# Mutating a minibinder against a Flavobacterium GldM domain protein

The target was the gliding motility-associated protein GldM second immunoglobulin-like domain-containing protein from Flavobacterium.

Target sequence: MKHLQNLISAMALVASAFVATDFATAAKPFAVVSVDKLEKFVYRGIPNPITIQVPNAKSVKVSCEGLKKIDEFGHYTFNPGAGTQATVKIEAIMNSGLKYKDSVILRIGNIPSRRNCFAGVTSYYGEIPKLGYDTFDNGKLTIERDYRYEETFKIDGFMLKVPGMAALEMRSDSLSQEAMKSIRKLKRGNQVTIYDIKGKSSLSTMILCDKSHPILLEIK

Starting binder: MKKEIIKKGKELAEKLIKDEKIKKLLMKRYLKKIDENYEEIKNNPELARQYFFNVYAEYLIEQ

Co-folded model of the target and the binder:
Amino acid sequence: MKHLQNLISAMALVASAFVATDFATAAKPFAVVSVDKLEKFVYRGIPNPITIQVPNAKSVKVSCEGLKKIDEFGHYTFNPGAGTQATVKIEAIMNSGLKYKDSVILRIGNIPSRRNCFAGVTSYYGEIPKLGYDTFDNGKLTIERDYRYEETFKIDGFMLKVPGMAALEMRSDSLSQEAMKSIRKLKRGNQVTIYDIKGKSSLSTMILCDKSHPILLEIK
Amino acid sequence: MKKEIIKKGKELAEKLIKDEKIKKLLMKRYLKKIDENYEEIKNNPELARQYFFNVYAEYLIEQ
Repeated sequence: MKHLQNLISAMALVASAFVATDFATAAKPFAVVSVDKLEKFVYRGIPNPITIQVPNAKSVKVSCEGLKKIDEFGHYTFNPGAGTQATVKIEAIMNSGLKYKDSVILRIGNIPSRRNCFAGVTSYYGEIPKLGYDTFDNGKLTIERDYRYEETFKIDGFMLKVPGMAALEMRSDSLSQEAMKSIRKLKRGNQVTIYDIKGKSSLSTMILCDKSHPILLEIK
Repeated sequence: MKKEIIKKGKELAEKLIKDEKIKKLLMKRYLKKIDENYEEIKNNPELARQYFFNVYAEYLIEQ
């Protein structure tokens, strides 16, 4: 009798597991659309990485003007066209054999402006940062953009102007010893200008030469 | 809108520049930049401060 009761209990547990699995697999189909770090928003002018997956699907077909498939694991790039919205159409054949159709609206926006920073500060917002000599000496030039995709900039060079002196060219992200000699001659309230910033984005093959966004800095 | 942008530029000039000749020069250059770029500034008024600081930076580079 114990052997039969154990067998019946084991079959009941398996049947309950199958029923629960059947209900889970019979749940309403849905698609997961993920724009990297964004809530259904894409930037115009870059290839936006997008992940589109339909759980429990046998096959998935996705279409939208400017959407390109990268792999068989639901990875795409999206280069949006004109307008403020794009409609991504999703068609799937589920493991159950059910045909599933859906669409997802992505908002289209412009990428934010770049900000040029030195030692983590900028005059972009209309204030002239005050820095001590050691902060100039240890500081690095960076180009930053406040958007959700990870982007780094390699700095190739920039110009430093100390009024009354010839402009100095830097060939790195840092002030040279010659530049620091000039800066250490300045007194509190004296100002310097960093300009003609040259760099390269990790997301682009083009070399950036920014003549429009100088950095004004003041001796603390 | 345009009057407010000009007023804010005058306030920045008064705050940052003591020499009256330099102040007049920078305000003239600033107003020219505003006129040339007004359609962009109209859609993003905070760009006006950037244009003022660009004008000031260009002046400092000339020195």

Every structure, and every gain, loss or lack of change described here, was computed rather than measured.

## Binder position 53 and the target loop around Gly126

Trial 1 mutated the binder's isoleucine 22 to alanine, arginine 49 to lysine and phenylalanine 53 to methionine. Ile22 had no lasting target contact, Arg49 grazed the target's Tyr125 and Gly126, and Phe53 lay against its Gly126, Ile128 and Leu216. Predicted affinity was higher, and this variant became the incumbent, the design to beat. Met53 kept the same partners, while the binder's Leu12, Gln50 and Tyr56 gained packing on the target's Gly126, Tyr124 and Gln191, respectively. Flexible methionine may have let its neighbours settle, though no mutation was tested alone.

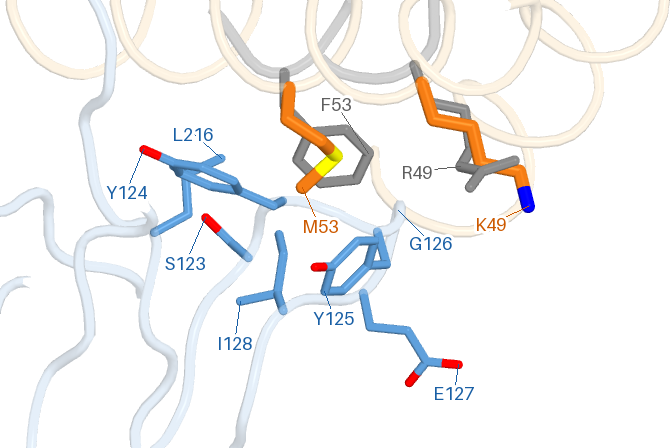
Phenylalanine 53 to methionine and arginine 49 to lysine near the target's Tyr125, Gly126, Ile128 and Leu216, with old side chains gray, new ones orange and target residues blue. Throughout, dashed lines are the polar contacts of just the one model drawn; a bond that most other predictions lack is treated as absent in the text.

Trial 2 changed methionine 53 to glutamine and isoleucine 61 to leucine. Met53 covered a largely nonpolar patch, and Ile61 rested on the target's Lys161, Thr193 and Tyr195. The variant ranked lower. Leu61 kept those partners, but Gln53 left Gly126 and Ile128 and hydrogen-bonded to the target's Ser123, probably a poor exchange for nonpolar packing.

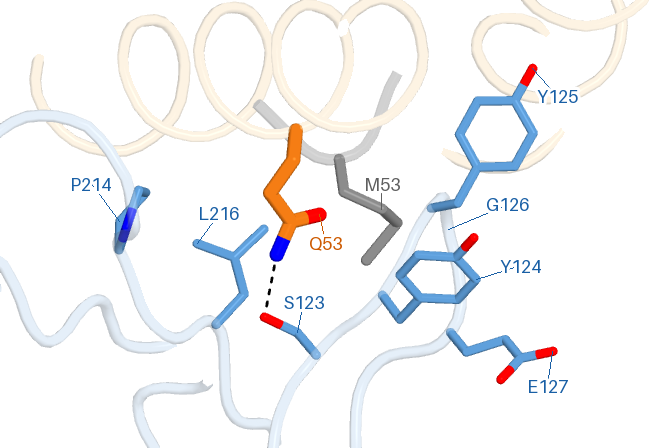
Methionine 53 to glutamine beside the target's Ser123, Gly126 and Leu216.

## Helix 3 and the binder's C-terminus

Trial 3 combined leucine 12 to phenylalanine, asparagine 54 to glutamine and isoleucine 61 to phenylalanine. Leu12 touched the target's Gly126, Asn54 hydrogen-bonded to its Ser212 backbone, and Ile61 sat by its Tyr195. The predicted effect was strongly negative. No reliable binding pose emerged, so crowding by the new rings was only a possible explanation.

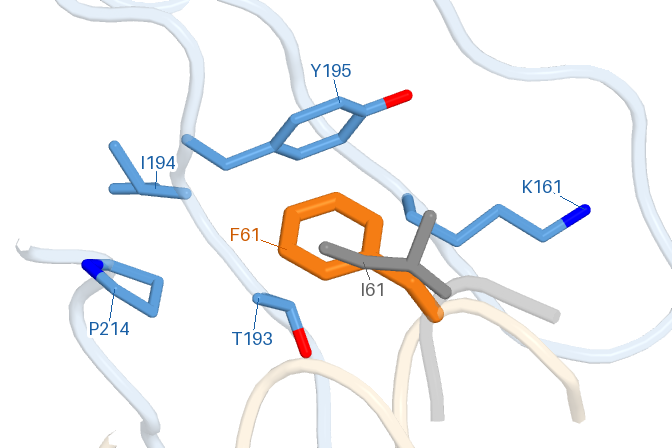
Isoleucine 61 to phenylalanine, overlaid on the earlier design's pose near the target's Lys161, Thr193 and Tyr195.

In trial 4, the mutations were methionine 53 to phenylalanine, asparagine 54 to isoleucine and glutamine 63 to tryptophan. Met53 packed around the target's Ile128, Asn54 bonded to Ser212, and Gln63 lay on Pro163 with a backbone hydrogen bond to Gly164. Predicted affinity was far lower, and the binder could not be placed with confidence. Phe53 had been accommodated in the starting design, which cast more suspicion on the other two mutations.

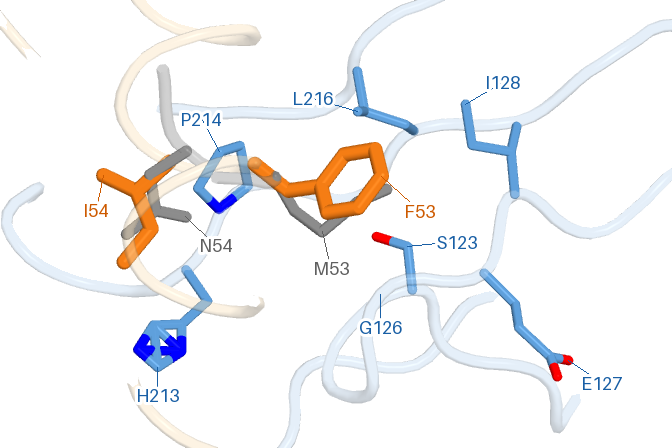
Methionine 53 to phenylalanine and asparagine 54 to isoleucine near the target's Ile128, Pro214 and Leu216.

Trial 5 changed tyrosine 56 to tryptophan and glutamine 63, the contact to the target's Pro163 and Gly164, to asparagine. Tyr56 packed against the target's Ile128, Gln191 and Leu216 and hydrogen-bonded to Gln191. The pair was predicted to be damaging. Trp56 retained the bond but packed only on Leu216, and the shorter Asn63 merely brushed the target, so both sites apparently fitted less closely.

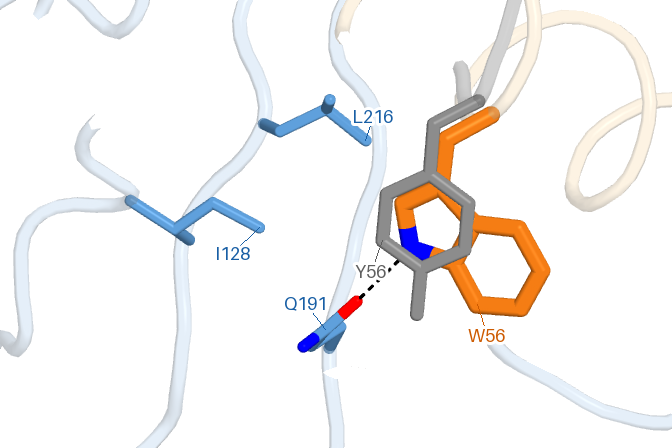
Tyrosine 56 to tryptophan among the target's Ile128, Gln191 and Leu216.

Trial 6 paired asparagine 54 to alanine with tyrosine 56 to phenylalanine, at the residues that hydrogen-bonded to the target's Ser212 and Gln191. It ranked lower than the incumbent. Ala54 touched the target's Pro214 and Phe56 kept only Leu216. Both hydrogen bonds and some nearby packing were gone, a plausible combined cause.

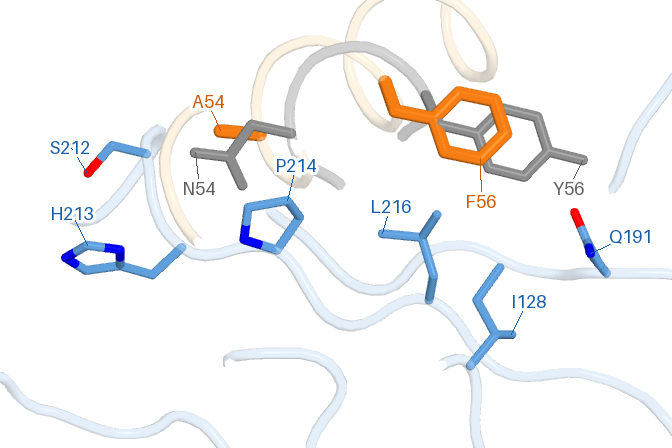
Tyrosine 56 to phenylalanine and asparagine 54 to alanine near the target's Gln191, Ser212, Pro214 and Leu216.

Trial 7 introduced glutamine 50 to leucine, isoleucine 61 to valine and glutamine 63 to tryptophan. The original residues lay against the target's Tyr124, the patch around Thr193, and Pro163, respectively. The set was predicted to be severely damaging. With no dependable pose, contacts offered no explanation, although Trp63 had also been present in trial 4.

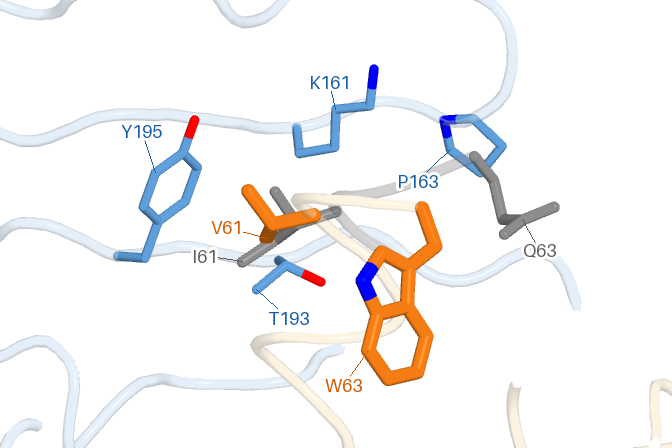
Isoleucine 61 to valine and glutamine 63 to tryptophan near the target's Lys161, Pro163, Thr193 and Tyr195.

Trial 8 changed leucine 16 to methionine, tyrosine 56 to aspartate and isoleucine 61 to aspartate. Leu16 and Tyr56 shared the target's Ile128, while Ile61 lay across its strands at Thr193 and Tyr195. Predicted affinity was much lower, and the pose was uncertain. Short, charged aspartates were probably ill suited to these sites, since they offer little packing and are costly to remove from water.

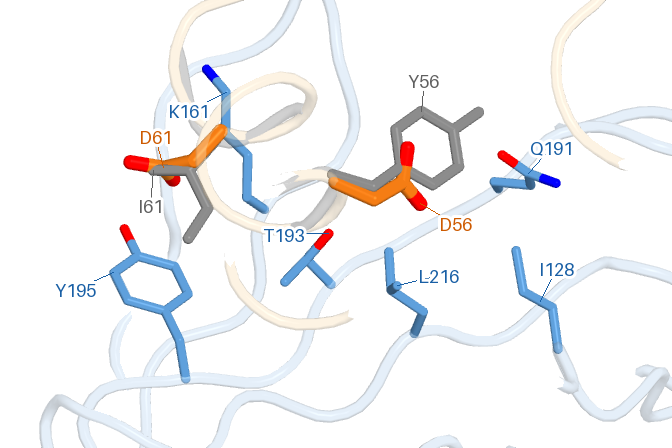
Isoleucine 61 to aspartate and tyrosine 56 to aspartate, overlaid on the earlier design's pose near the target's Ile128, Tyr195 and Leu216.

## The charged and polar contacts

Trial 9 mutated lysine 15 to glutamate, glutamine 50 to methionine and leucine 60 to tryptophan. Lys15 formed a salt bridge with the target's Glu127, Gln50 touched its Tyr124, and Leu60 its Leu216. The variant ranked far lower. Met50 added the target's His213, but Glu15 lost steady contact, Trp60 only skimmed the surface, and the binder's Asn54 lost its hydrogen bond. Charge repulsion and an oversized ring may both have contributed.

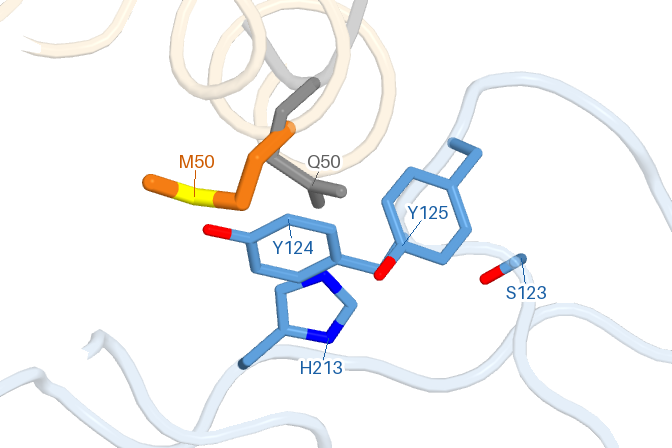
Glutamine 50 to methionine beside the target's Tyr124 and His213.

Trial 10 took lysine 49, which grazed the target's Tyr125, to arginine, and tyrosine 56, the hydrogen-bond partner of its Gln191, to phenylalanine. The mutations were predicted to be tolerated, with about the same rank, and the incumbent stayed. Arg49 packed on Tyr125 and bonded to the target's Tyr124 backbone, perhaps offsetting the lost Gln191 bond and Lys15 salt bridge. Phe56 held both Ile128 and Leu216 this time, suggesting that the ring mattered more than the hydroxyl.

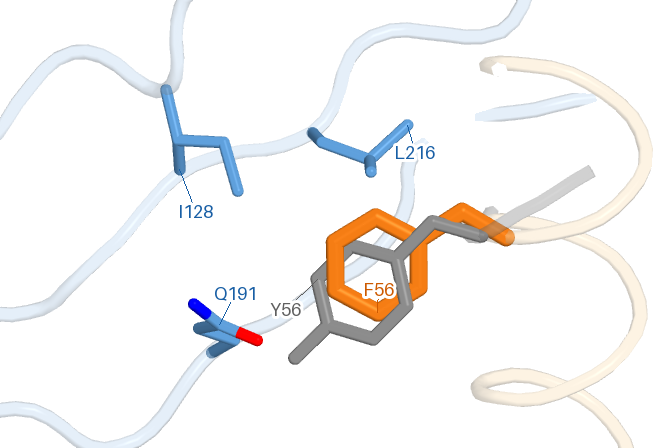
Tyrosine 56 to phenylalanine among the target's Ile128, Gln191 and Leu216.

Trial 11 changed lysine 24 to glutamate and asparagine 54 to arginine. Lys24 made no steady target contact, and Asn54 bonded to the target's Ser212 backbone. The predicted effect was positive, and both mutations were carried into a new incumbent. Arg54 preserved the bond and added packing on Ser212, while the binder's Lys18 gained a salt bridge to the target's Glu218. Arginine's long side chain plausibly helped, but an indirect effect of Glu24, still off the interface, could not be excluded.

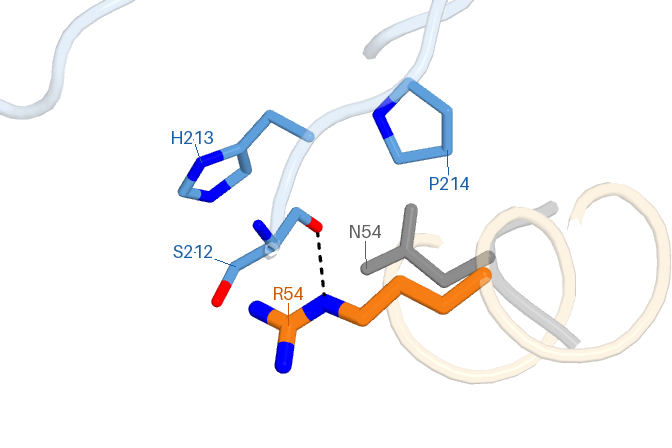
Asparagine 54 to arginine beside the target's Ser212, His213 and Pro214.

## Packing around the target's Ile128, Pro214 and Leu216

Trial 12 combined leucine 16 to methionine, arginine 54 to leucine and alanine 57 to valine. Leu16 touched the target's Ile128 and bonded through its backbone to Gln191, Arg54 held Ser212, and Ala57 sat against Pro214 and Leu216. Predicted affinity fell far below the incumbent's. The binder shifted, Met16 scarcely reached Ile128, Leu54 could not hydrogen-bond, and Val57 traded Leu216 for Thr193. Valine's extra bulk may have displaced the helix.

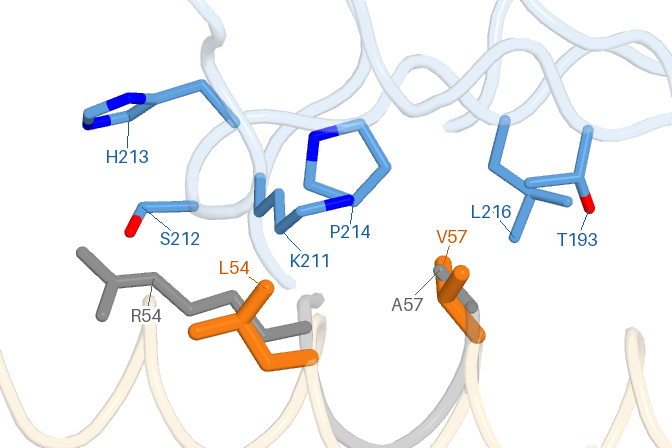
Arginine 54 to leucine and alanine 57 to valine near the target's Thr193, Ser212, Pro214 and Leu216.

In trial 13, the mutations were leucine 16 to isoleucine, methionine 53 to leucine and leucine 60 to phenylalanine. Leu16 lay on the target's Ile128, Met53 now on Gly126 and Leu216, and Leu60 on Leu216. The trio was predicted to be highly damaging. All three kept their packing, but hydrogen bonds from binder positions 16 and 50 disappeared. The contacts did not fully explain so large a drop.

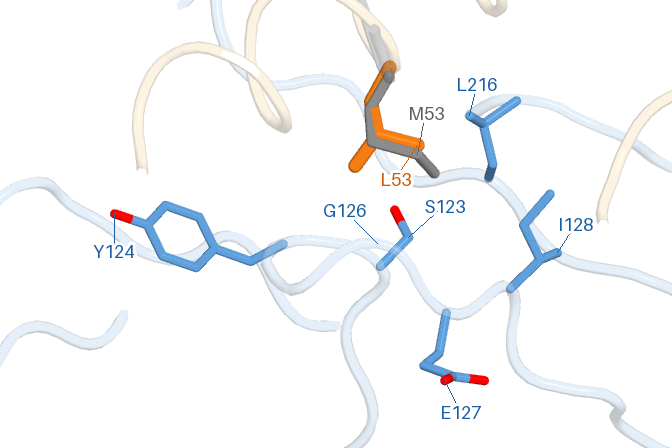
Methionine 53 to leucine near the target's Tyr124, Gly126 and Leu216.

## The target's Tyr124, Ser212 and Glu218

Trial 14 changed lysine 18 to phenylalanine, lysine 49 to arginine and glutamine 50 to glutamate. Lys18 touched the target's Gln191 and paired with Glu218, Lys49 brushed Tyr125, and Gln50 packed on and bonded to Tyr124. The predicted effect was negative. Arg49 bonded to the Tyr124 backbone and Glu50 to the target's Ser113, Tyr124 and His213, but Phe18 had no lasting contact. Losing the salt bridge may have outweighed the added bonds.

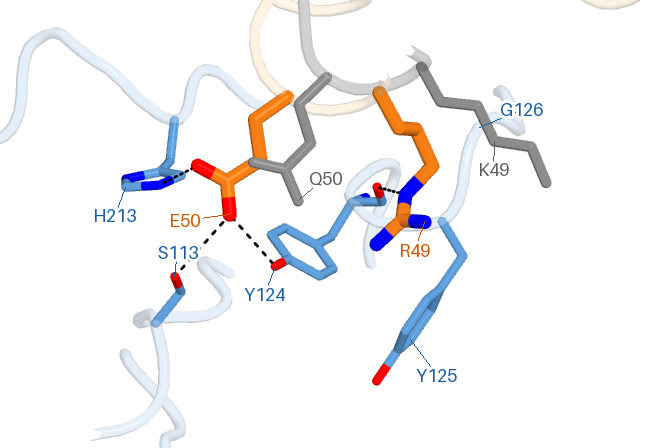
Glutamine 50 to glutamate and lysine 49 to arginine near the target's Ser113, Tyr124, Tyr125 and His213.

Trial 15 mutated leucine 31 to lysine, asparagine 43 to aspartate and arginine 54 to glutamine. Only Arg54 had a steady target partner, Ser212. The design ranked lower. Gln54 made just glancing contact, and the binder's Lys18 lost its salt bridge. This again pointed to the value of Arg54, although the other mutations could have disturbed the binder's fold.

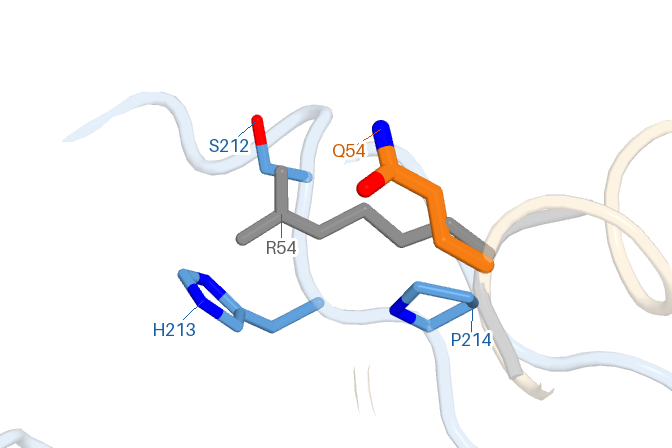
Arginine 54 to glutamine beside the target's Ser212 and Pro214.

Trial 16 brought together glutamine 50 to glutamate, methionine 53 to glutamine and arginine 54 to glutamate. The old residues engaged the target's Tyr124, its Gly126 and Leu216, and its Ser212, respectively. Predicted affinity was far lower. In a shifted pose, Glu50 bonded to the target's Ser113, Gln53 to the Tyr124 and Tyr125 backbone, and Glu54 paired with Lys211. These polar gains apparently could not replace the lost packing on Ile128 and Leu216 and the lost bridge to Glu218.

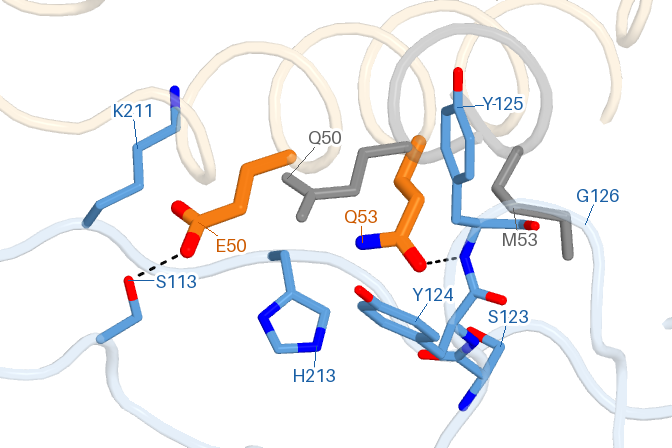
Methionine 53 to glutamine and glutamine 50 to glutamate near the target's Ser113, Tyr124 and Tyr125.

## The interface as a whole

The best design came from trial 11. It ranked far higher than the start, with a confidently predicted interface, and carried Ala22, Glu24, Lys49, Met53 and Arg54.

Final binder: MKKEIIKKGKELAEKLIKDEKAKELLMKRYLKKIDENYEEIKNNPELAKQYFMRVYAEYLIEQ

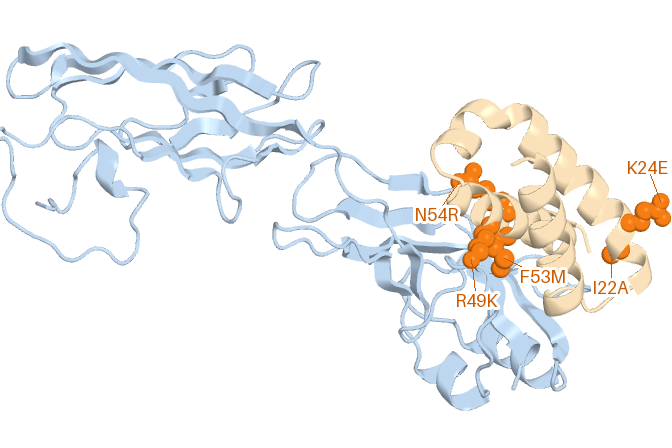
The final complex, with the target pale blue, the binder pale orange and side chains that differ from the start as orange spheres.

Because mutations came in groups, preferences at single positions remained inferences. The predictions favored a closely fitted nonpolar core. Binder Leu12 and Met53 covered the target's Gly126, Leu16 and an aromatic ring at 56 met Ile128, and Met53, Tyr56, a small Ala57 and Leu60 surrounded Leu216. Ile61 suited the target's Lys161, Thr193 and Tyr195.

Around that core, they favored polar binder residues with enough reach: Lys18 for the target's Glu218, Gln50 for Tyr124, Arg54 for the Ser212 backbone, and Gln63 by Pro163 and Gly164. They disfavored combinations that put polar side chains at 53, acids at 56 and 61, or extra bulk at 12, 57, 60 or 63, and those that gained hydrogen bonds at the expense of core packing.